The target is a STAS domain-containing protein from Kitasatospora.

Target sequence: MTVSEESRPPALDVSLRPGAGDVVLDAAGDLDQTTGPLLSAAVESVLDTPAVPGKLVVDMSRVAFCDSGGLNALIRAHLRAREAGSELHLLRPTAPVAALLRRTGVDQVLLVGPDPAAAFTQEGMPGFA

Starting minibinder sequence: SLKERVIRILYRNEEDMYRALERIENSSSPERRRLRRELRRHIRILRRTIRELENGDLSDDEALYAFQDFFEKFNDFWDIKFELEDDDDLFAPA

Backbone model:
Amino acid sequence: MTVSEESRPPALDVSLRPGAGDVVLDAAGDLDQTTGPLLSAAVESVLDTPAVPGKLVVDMSRVAFCDSGGLNALIRAHLRAREAGSELHLLRPTAPVAALLRRTGVDQVLLVGPDPAAAFTQEGMPGFA
Amino acid sequence: SLKERVIRILYRNEEDMYRALERIENSSSPERRRLRRELRRHIRILRRTIRELENGDLSDDEALYAFQDFFEKFNDFWDIKFELEDDDDLFAPA
């Protein structure tokens, strides 16, 4: 059955960055309620191993769109990481995504950095004021 | 602590929700009556969550889970809140 193999690119891509010292997932596209499961699956694949990393990084620099459904997926991923004994860190949210994180207060709960304005001076450890 | 940050965020959101209610209290449209009911429901959930956190029995992990649950129940509210904050025409006097 090879008459047609049609594959549409998903609105969100989440891929493991090769060769990084930390485990890094590169996210690109739209993060919303429909695509959130793609983020969840990628996070699960990293965490469902005997050698759970102490730190998991999601690079958000190519996430062009995020809404409240997307933030919910990020919060779920953060909780999953903590339950596994890991820490999820979000890097380089775009300006609109960073603004959404601030307006909701989610930036006070998640480990986000670096700030585009370079105001964040700690390495994303828990307990920031 | 993470629990203390979660509590502060929830109190800020409670204040924001009461301000949102004030902004739509003079509207009598059926859409705005539904919106007021939804906001009041979310406030009730929020206040319960704050009480549970302040009673001091939750760990930081349990507080984060409570925050996630609150945020999930509030998905519709966040969209409404941002629309209310960004669209002056919704609140223009008749």
């Amino acid at each position: 059955m090879t008459v047609s193999e049609e594959s549409r690119p998903p609105a969100l891509d989440v891929s493991l960055r090769p060769g990084a010292g930390d485990v890094v997932l590169d996210a690109a596209g739209d993060l919303d309620q429909t695509t959130g499961p793609l983020l969840s699956a990628a996070v699960e694949s990293v965490l469902d191993t005997p050698a759970v990393p102490g730190k998991l990084v999601v690079d958000m620099s190519r996430v062009a769109f995020c809404d409240s459904g997307g933030l919910n997926a990020l919060i779920r991923a953060h909780l999953r990481a903590r339950e596994a004994g890991s820490e999820l860190h979000l890097l380089r949210p775009t300006a609109p995504v960073a603004a959404l994180l601030r307006r909701t207060g989610v930036d006070q709960v998640l480990l986000v950095g670096p700030d585009p304005a370079a105001a964040f001076t700690q390495e994303g450890m828990p307990g920031f004021a | 602590s993470l629990k203390e940050r979660v509590i502060r965020i929830l109190y800020r959101n409670e204040e924001d929700m009461y301000r949102a209610l004030e902004r739509i209290e003079n509207s009598s449209s059926p859409e705005r009556r539904r919106l007021r009911r939804e906001l009041r429901r979310h406030i009730r959930i929020l206040r319960r969550t704050i009480r549970e956190l302040e009673n001091g029995d939750l760990s930081d992990d349990e507080a984060l889970y409570a925050f996630q649950d609150f945020f999930e129940k509030f998905n519709d509210f966040w969209d409404i809140k941002f629309e209310l904050e960004d669209d002056d025409d919704l609140f223009a006097p008749a």

All structures and outcomes here are computed rather than measured, with each change judged by how its modelled interface compares with that of the best design so far, the reference.

Round 1 makes L64I, E72I and W78Y in the binder's third helix, and the combination is predicted to be damaging. In the reference, Leu64 rests against the target's His78 and Leu79, Glu72 forms a salt bridge with its Arg76, and Trp78 lies on its Ser68 and Thr104. The variant cannot be placed reliably on the target, so it is unclear which change is responsible. All three are dropped.

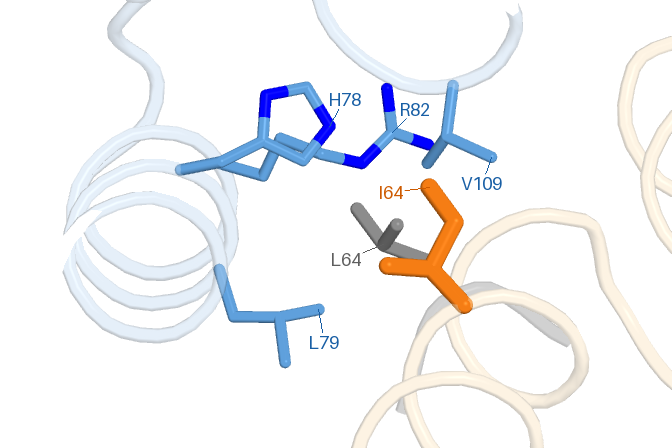
L64I beside target His78, Leu79, Arg82 and Val109, with the old side chain gray, the new one orange and target residues blue. Dashes in these pictures mark polar contacts in a single prediction; the discussion ignores those that don't recur across predictions.

Round 2 pairs L2I in the first helix with Y65E in the third, and is predicted to be tolerated. Ile2 gives up the leucine's contact with target Val109 and only grazes Arg82. Glu65 still lies against target Leu79, as the tyrosine did, though near the like charge of Glu83. The aromatic ring seems dispensable, but without a gain the reference stays.

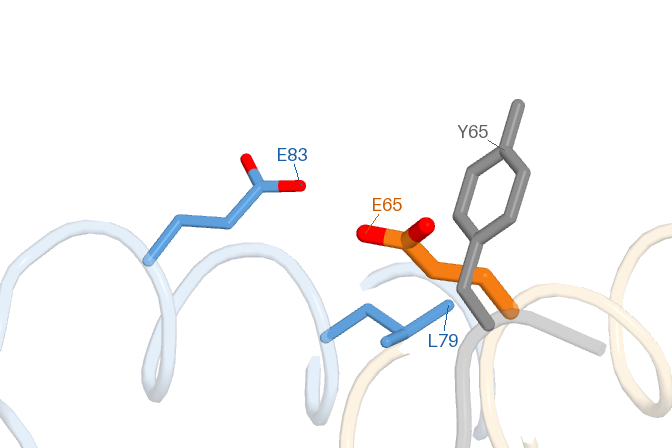
Y65E with target Leu79 and Glu83.

In round 3, E72T alone leaves the predicted affinity about where it was. Threonine trades the salt bridge to target Arg76 for a hydrogen bond to Asn72. Either the bridge contributes little or the new bond makes up for it. Glu72 is retained.

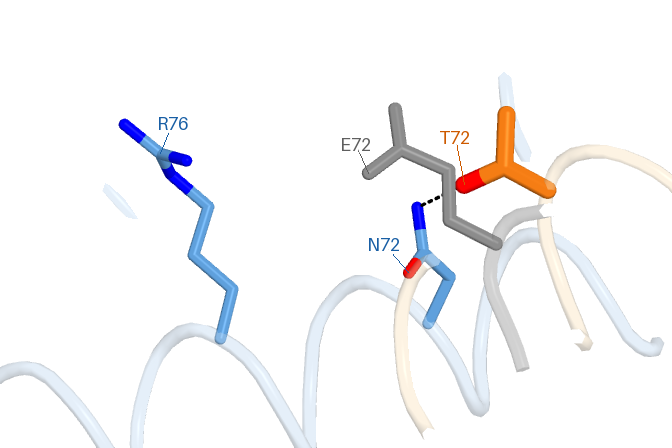
E72T with target Asn72 and Arg76.

Round 4 introduces F67I and F71K in the third helix, and the modelled interface deteriorates sharply. Phe67 had covered the target's Ile75, Val106 and Val109, while Phe71 lay among its Ser68, Leu71, Asn72, Ile75, Thr104 and Val106. No dependable binding arrangement emerges for the variant, which is discarded. Burying a lysine on this largely nonpolar surface is probably costly, although the smaller residue at 67 may also contribute.

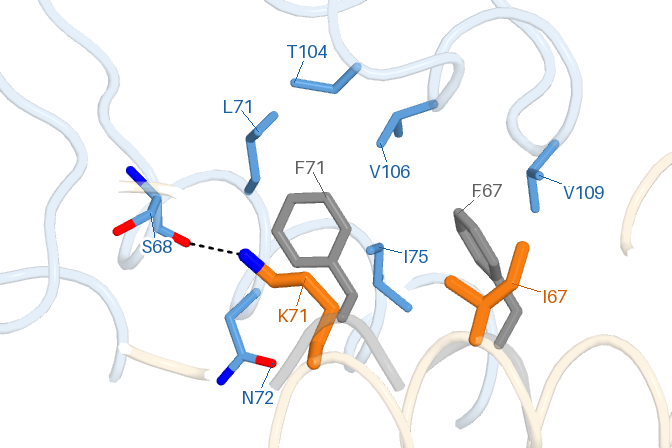
F71K and F67I with target Ser68, Leu71, Asn72, Ile75, Thr104, Val106 and Val109.

Round 5 combines N13Q in the first helix with F71I, and comes out ahead in the prediction. Asn13 hardly reached target Thr104, whereas the longer Gln13 hydrogen-bonds to the backbone of Arg103. Ile71 covers less than the ring did, but keeps a nonpolar side chain against target Ser68, Leu71 and Asn72. Nearby, binder Glu72 loses its salt bridge. The credit cannot be divided between the changes, and both enter the reference.

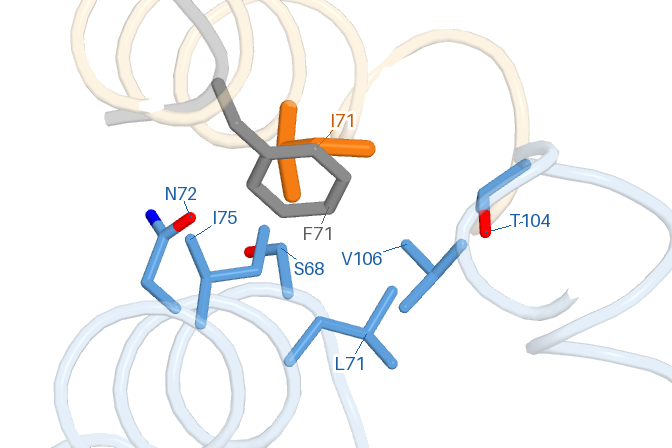
F71I with target Ser68, Leu71, Asn72, Ile75, Thr104 and Val106.

Round 6 tests Q68M in the third helix, which is expected to enhance affinity. Gln68 hydrogen-bonded to the backbone of target Asn72 and lay against that residue and Ile75. Met68 keeps the packing, has a backbone hydrogen bond with Asn72 and also reaches Arg76. A flexible, nonpolar chain probably suits Ile75 and the aliphatic stem of the arginine better than an amide does. The change is carried forward.

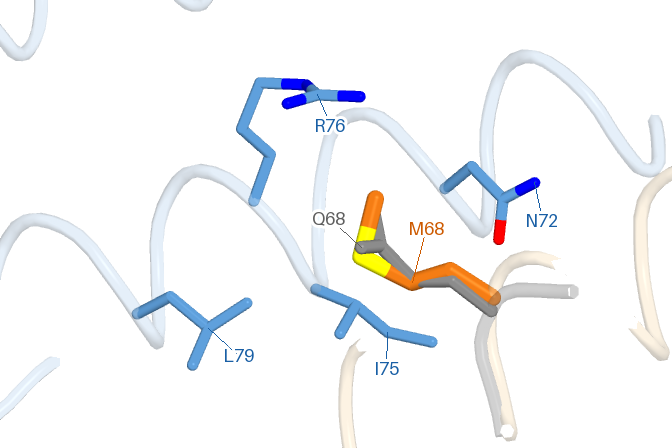
Q68M with target Asn72, Ile75, Arg76 and Leu79.

F67M, in round 7, is expected to reduce affinity. Methionine still touches target Val106 and Val109 but loses Ile75. This suggests that nonpolar character alone is insufficient here, and that the broad ring is needed to span the patch. Phe67 stays.

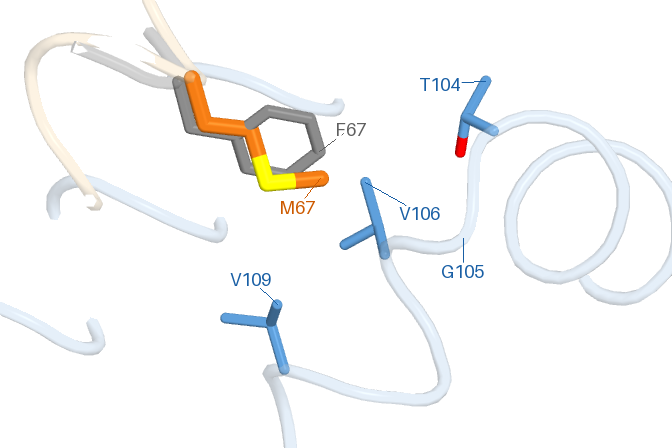
F67M, with the old binder laid onto the new pose, beside target Thr104, Gly105, Val106 and Val109.

Round 8 brings L64V and I71N, for a predicted loss. Val64 preserves the leucine's contacts with target Leu79 and Val109. Asn71 replaces the packing against target Ser68, Leu71 and Asn72 with a hydrogen bond to Asn72, and binder Glu85 and Asp86 form salt bridges with target Arg103. These polar gains apparently fail to repay the lost nonpolar packing, though the shorter valine may share the blame. Neither change is kept.

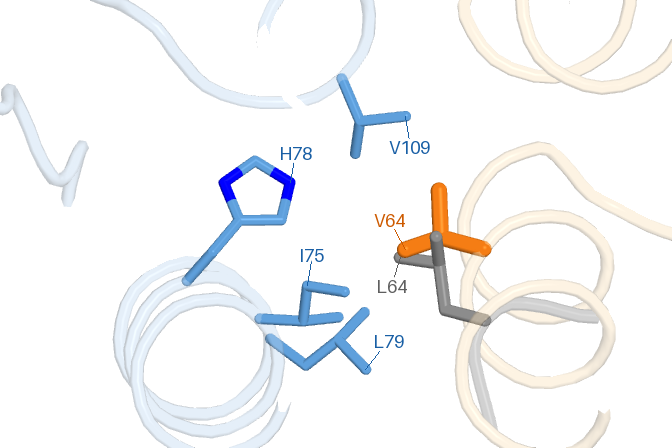
L64V with target Ile75, His78, Leu79 and Val109.

Round 9 alters the first helix with L2Q, I9V and D16N, and the modelled interface improves. Where Leu2 simply touched target Val109, Gln2 hydrogen-bonds to that residue's backbone and to His78, against which it also packs. Val9 sits on target Gly105 and Gln108 as isoleucine did, and position 16 has no lasting contact before or after. Elsewhere, binder Val6 meets target Val109, Leu64 meets His78, and Asp60 pairs with Arg82. The new bonds make Gln2 a plausible source of the gain, but it is not tested alone. This variant becomes the reference.

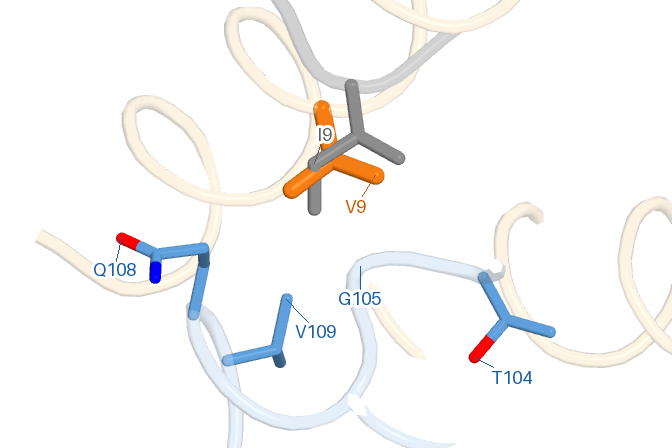
I9V with target Thr104, Gly105, Gln108 and Val109.

In round 10, Q13K and I71E together fall far behind in the prediction. Lys13 keeps the hydrogen bond to the backbone of target Thr104 but loses the one to Arg103. Glu71 merely brushes Thr104, abandoning the surface from Ser68 to Val106 that isoleucine covered, and binder Met68 loses its backbone bond with target Asn72. Both changes are rejected. Every charged or polar residue tried at 71 has been part of a predicted loss, which points to a nonpolar site, although each came with another change.

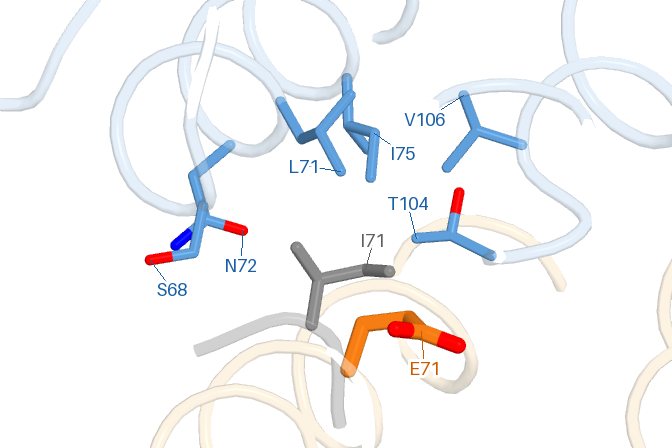
I71E with target Ser68, Leu71, Asn72, Ile75, Thr104 and Val106.

Round 11 makes the single change V9R, predicted to be severely damaging. Val9 fits against target Gly105 and Gln108, and with arginine there is no trustworthy model of the complex. Glycine lets a neighboring helix come close, so there may be room for valine or isoleucine but not for a long, charged chain. Val9 is retained.

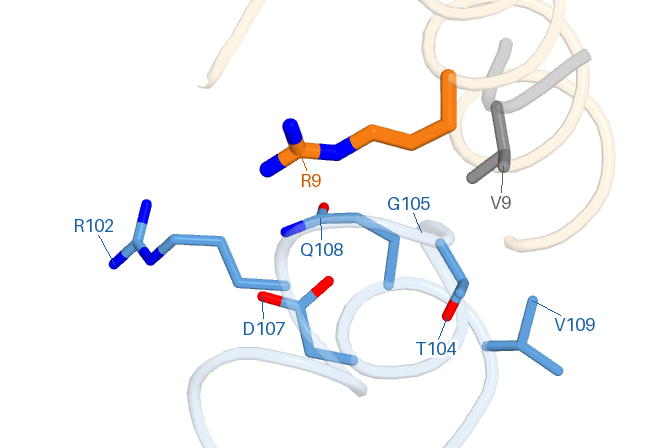
V9R with target Arg102, Thr104, Gly105, Asp107, Gln108 and Val109.

Round 12 tries E72D and F74L in the third helix, with no clear predicted effect. Asp72 hydrogen-bonds to target Asn72, which the glutamate only skimmed. Leu74 keeps the ring's contact with target Thr104 but loses Ser68 and Leu100, while binder Arg5 gains contact with target Val109. These differences may cancel or may each be minor, and the reference stands.

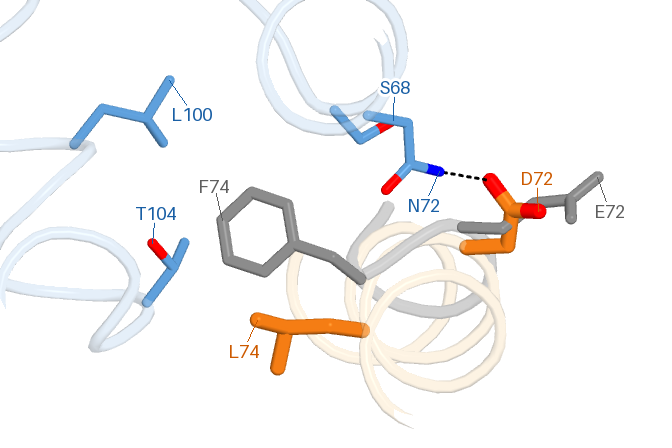
F74L and E72D with target Ser68, Asn72, Leu100 and Thr104.

With D60R and Y65Q in the third helix, round 13 gives a large predicted loss. Asp60 formed a salt bridge with target Arg82, whereas Arg60 presses a like charge against it. Gln65 scarcely reaches target Leu79, and binder Gln2 loses its packing on His78. Since glutamate at 65 was tolerated earlier, the charge reversal is the likelier cause, though it is not isolated. Both changes are set aside.

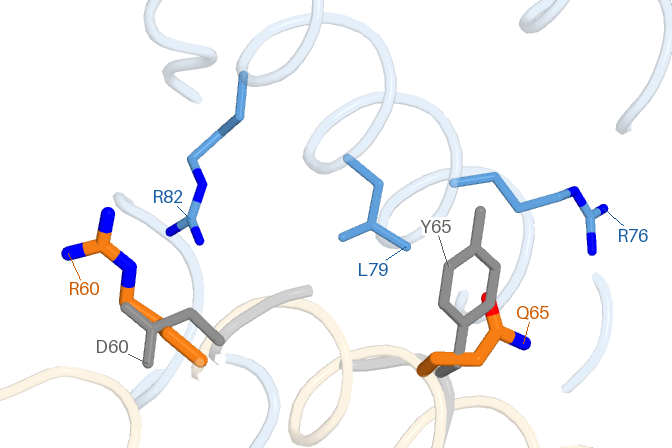
D60R and Y65Q with target Arg76, Leu79 and Arg82.

Round 14 changes the same helix with L64D, W78F and K81Q, and is expected to reduce affinity. Leu64 packed against target His78, Leu79 and Arg82. Asp64 still touches Leu79, hydrogen-bonds to His78 and forms a salt bridge with Arg82, but binder Asp60 loses its own bridge and Gln2 its packing on His78. Phe78 lies on target Thor104's side of the site rather than on Arg103, where the tryptophan rested, and position 81 stays marginal. The new salt bridge may merely replace the old one at the cost of nonpolar packing. None of the three is kept.

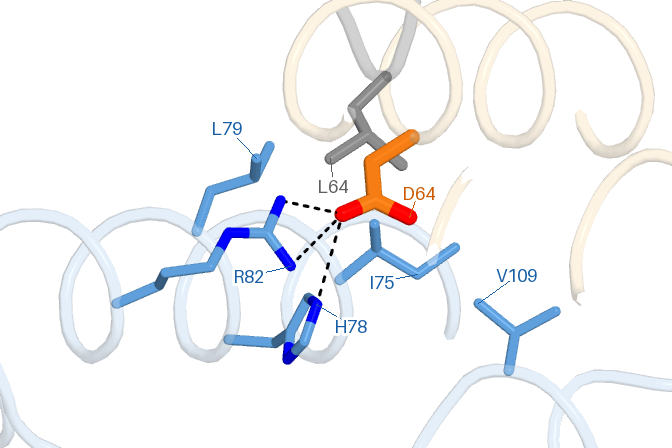
L64D with target Ile75, His78, Leu79, Arg82 and Val109.

Round 15 combines R19L in the first helix with N75S and K81I in the third, and is predicted to be neutral. Ser75 loses the asparagine's hydrogen bond to target Ser68, Ile81 loses a glancing contact with Arg103, and position 19 remains clear of the target. Binder Gln2 again loses its packing on target His78. These contacts seem to matter little, and the reference is unchanged.

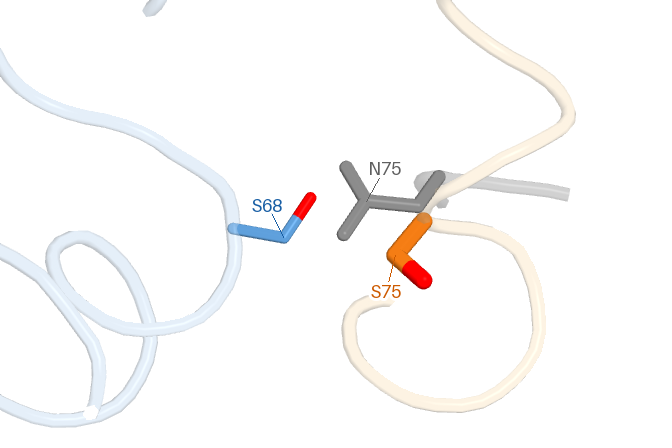
N75S with target Ser68.

Round 16 pairs R19L with P93I in the binder's terminal loop, and comes out level in the prediction. Neither position holds a lasting contact with the target before or after, which fits the lack of effect. Neither change is adopted.

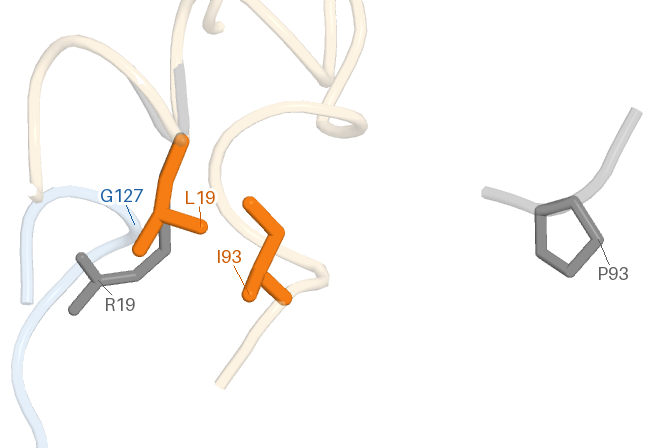
P93I and R19L, with the old binder laid onto the new pose, and target Gly127.

The best design is the reference from round 9, carrying L2Q, I9V, N13Q, D16N, Q68M and F71I. Its interface is modelled with confidence, and it comes out far ahead of the starting design in the prediction.

Final sequence: SQKERVIRVLYRQEENMYRALERIENSSSPERRRLRRELRRHIRILRRTIRELENGDLSDDEALYAFMDFIEKFNDFWDIKFELEDDDDLFAPA

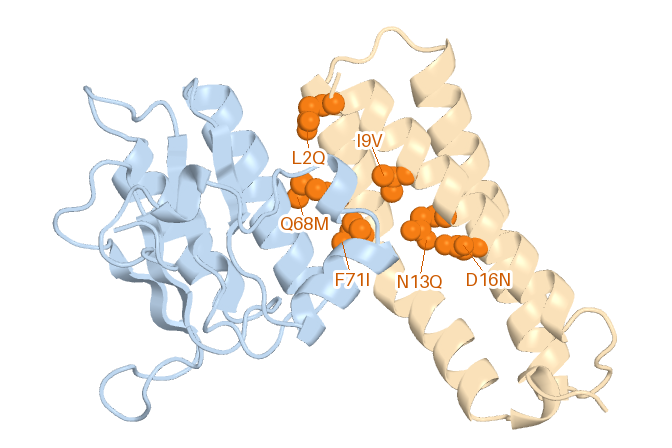
The whole final complex, with the target pale blue, the binder pale orange and side chains that differ from the start as orange spheres.

For this target, the predictions favor a nonpolar center on the binder's third helix: an aromatic ring at 67 spanning target Ile75, Val106 and Val109, methionine at 68 along Ile75 and Arg76, and isoleucine at 71 beside Leu71. Leucine at 64 appears to suit target His78 and Leu79, although no replacement was tested alone. On the first helix, they favor a compact nonpolar residue at 9 over target Gly105. With less certainty, they also favor glutamines at 2 and 13 that reach the target's exposed backbone, and an acidic residue at 60 facing its Arg82.

Binder positions 19, 65, 72, 74, 75, 81 and 93 appear more permissive. The predictions argue against a long, charged chain at 9 and against giving up the ring at 67, and probably also against a positive charge at 60 or a polar residue at 71. Here, added hydrogen bonds and salt bridges appear to be a poor exchange for nonpolar packing at the center of the interface.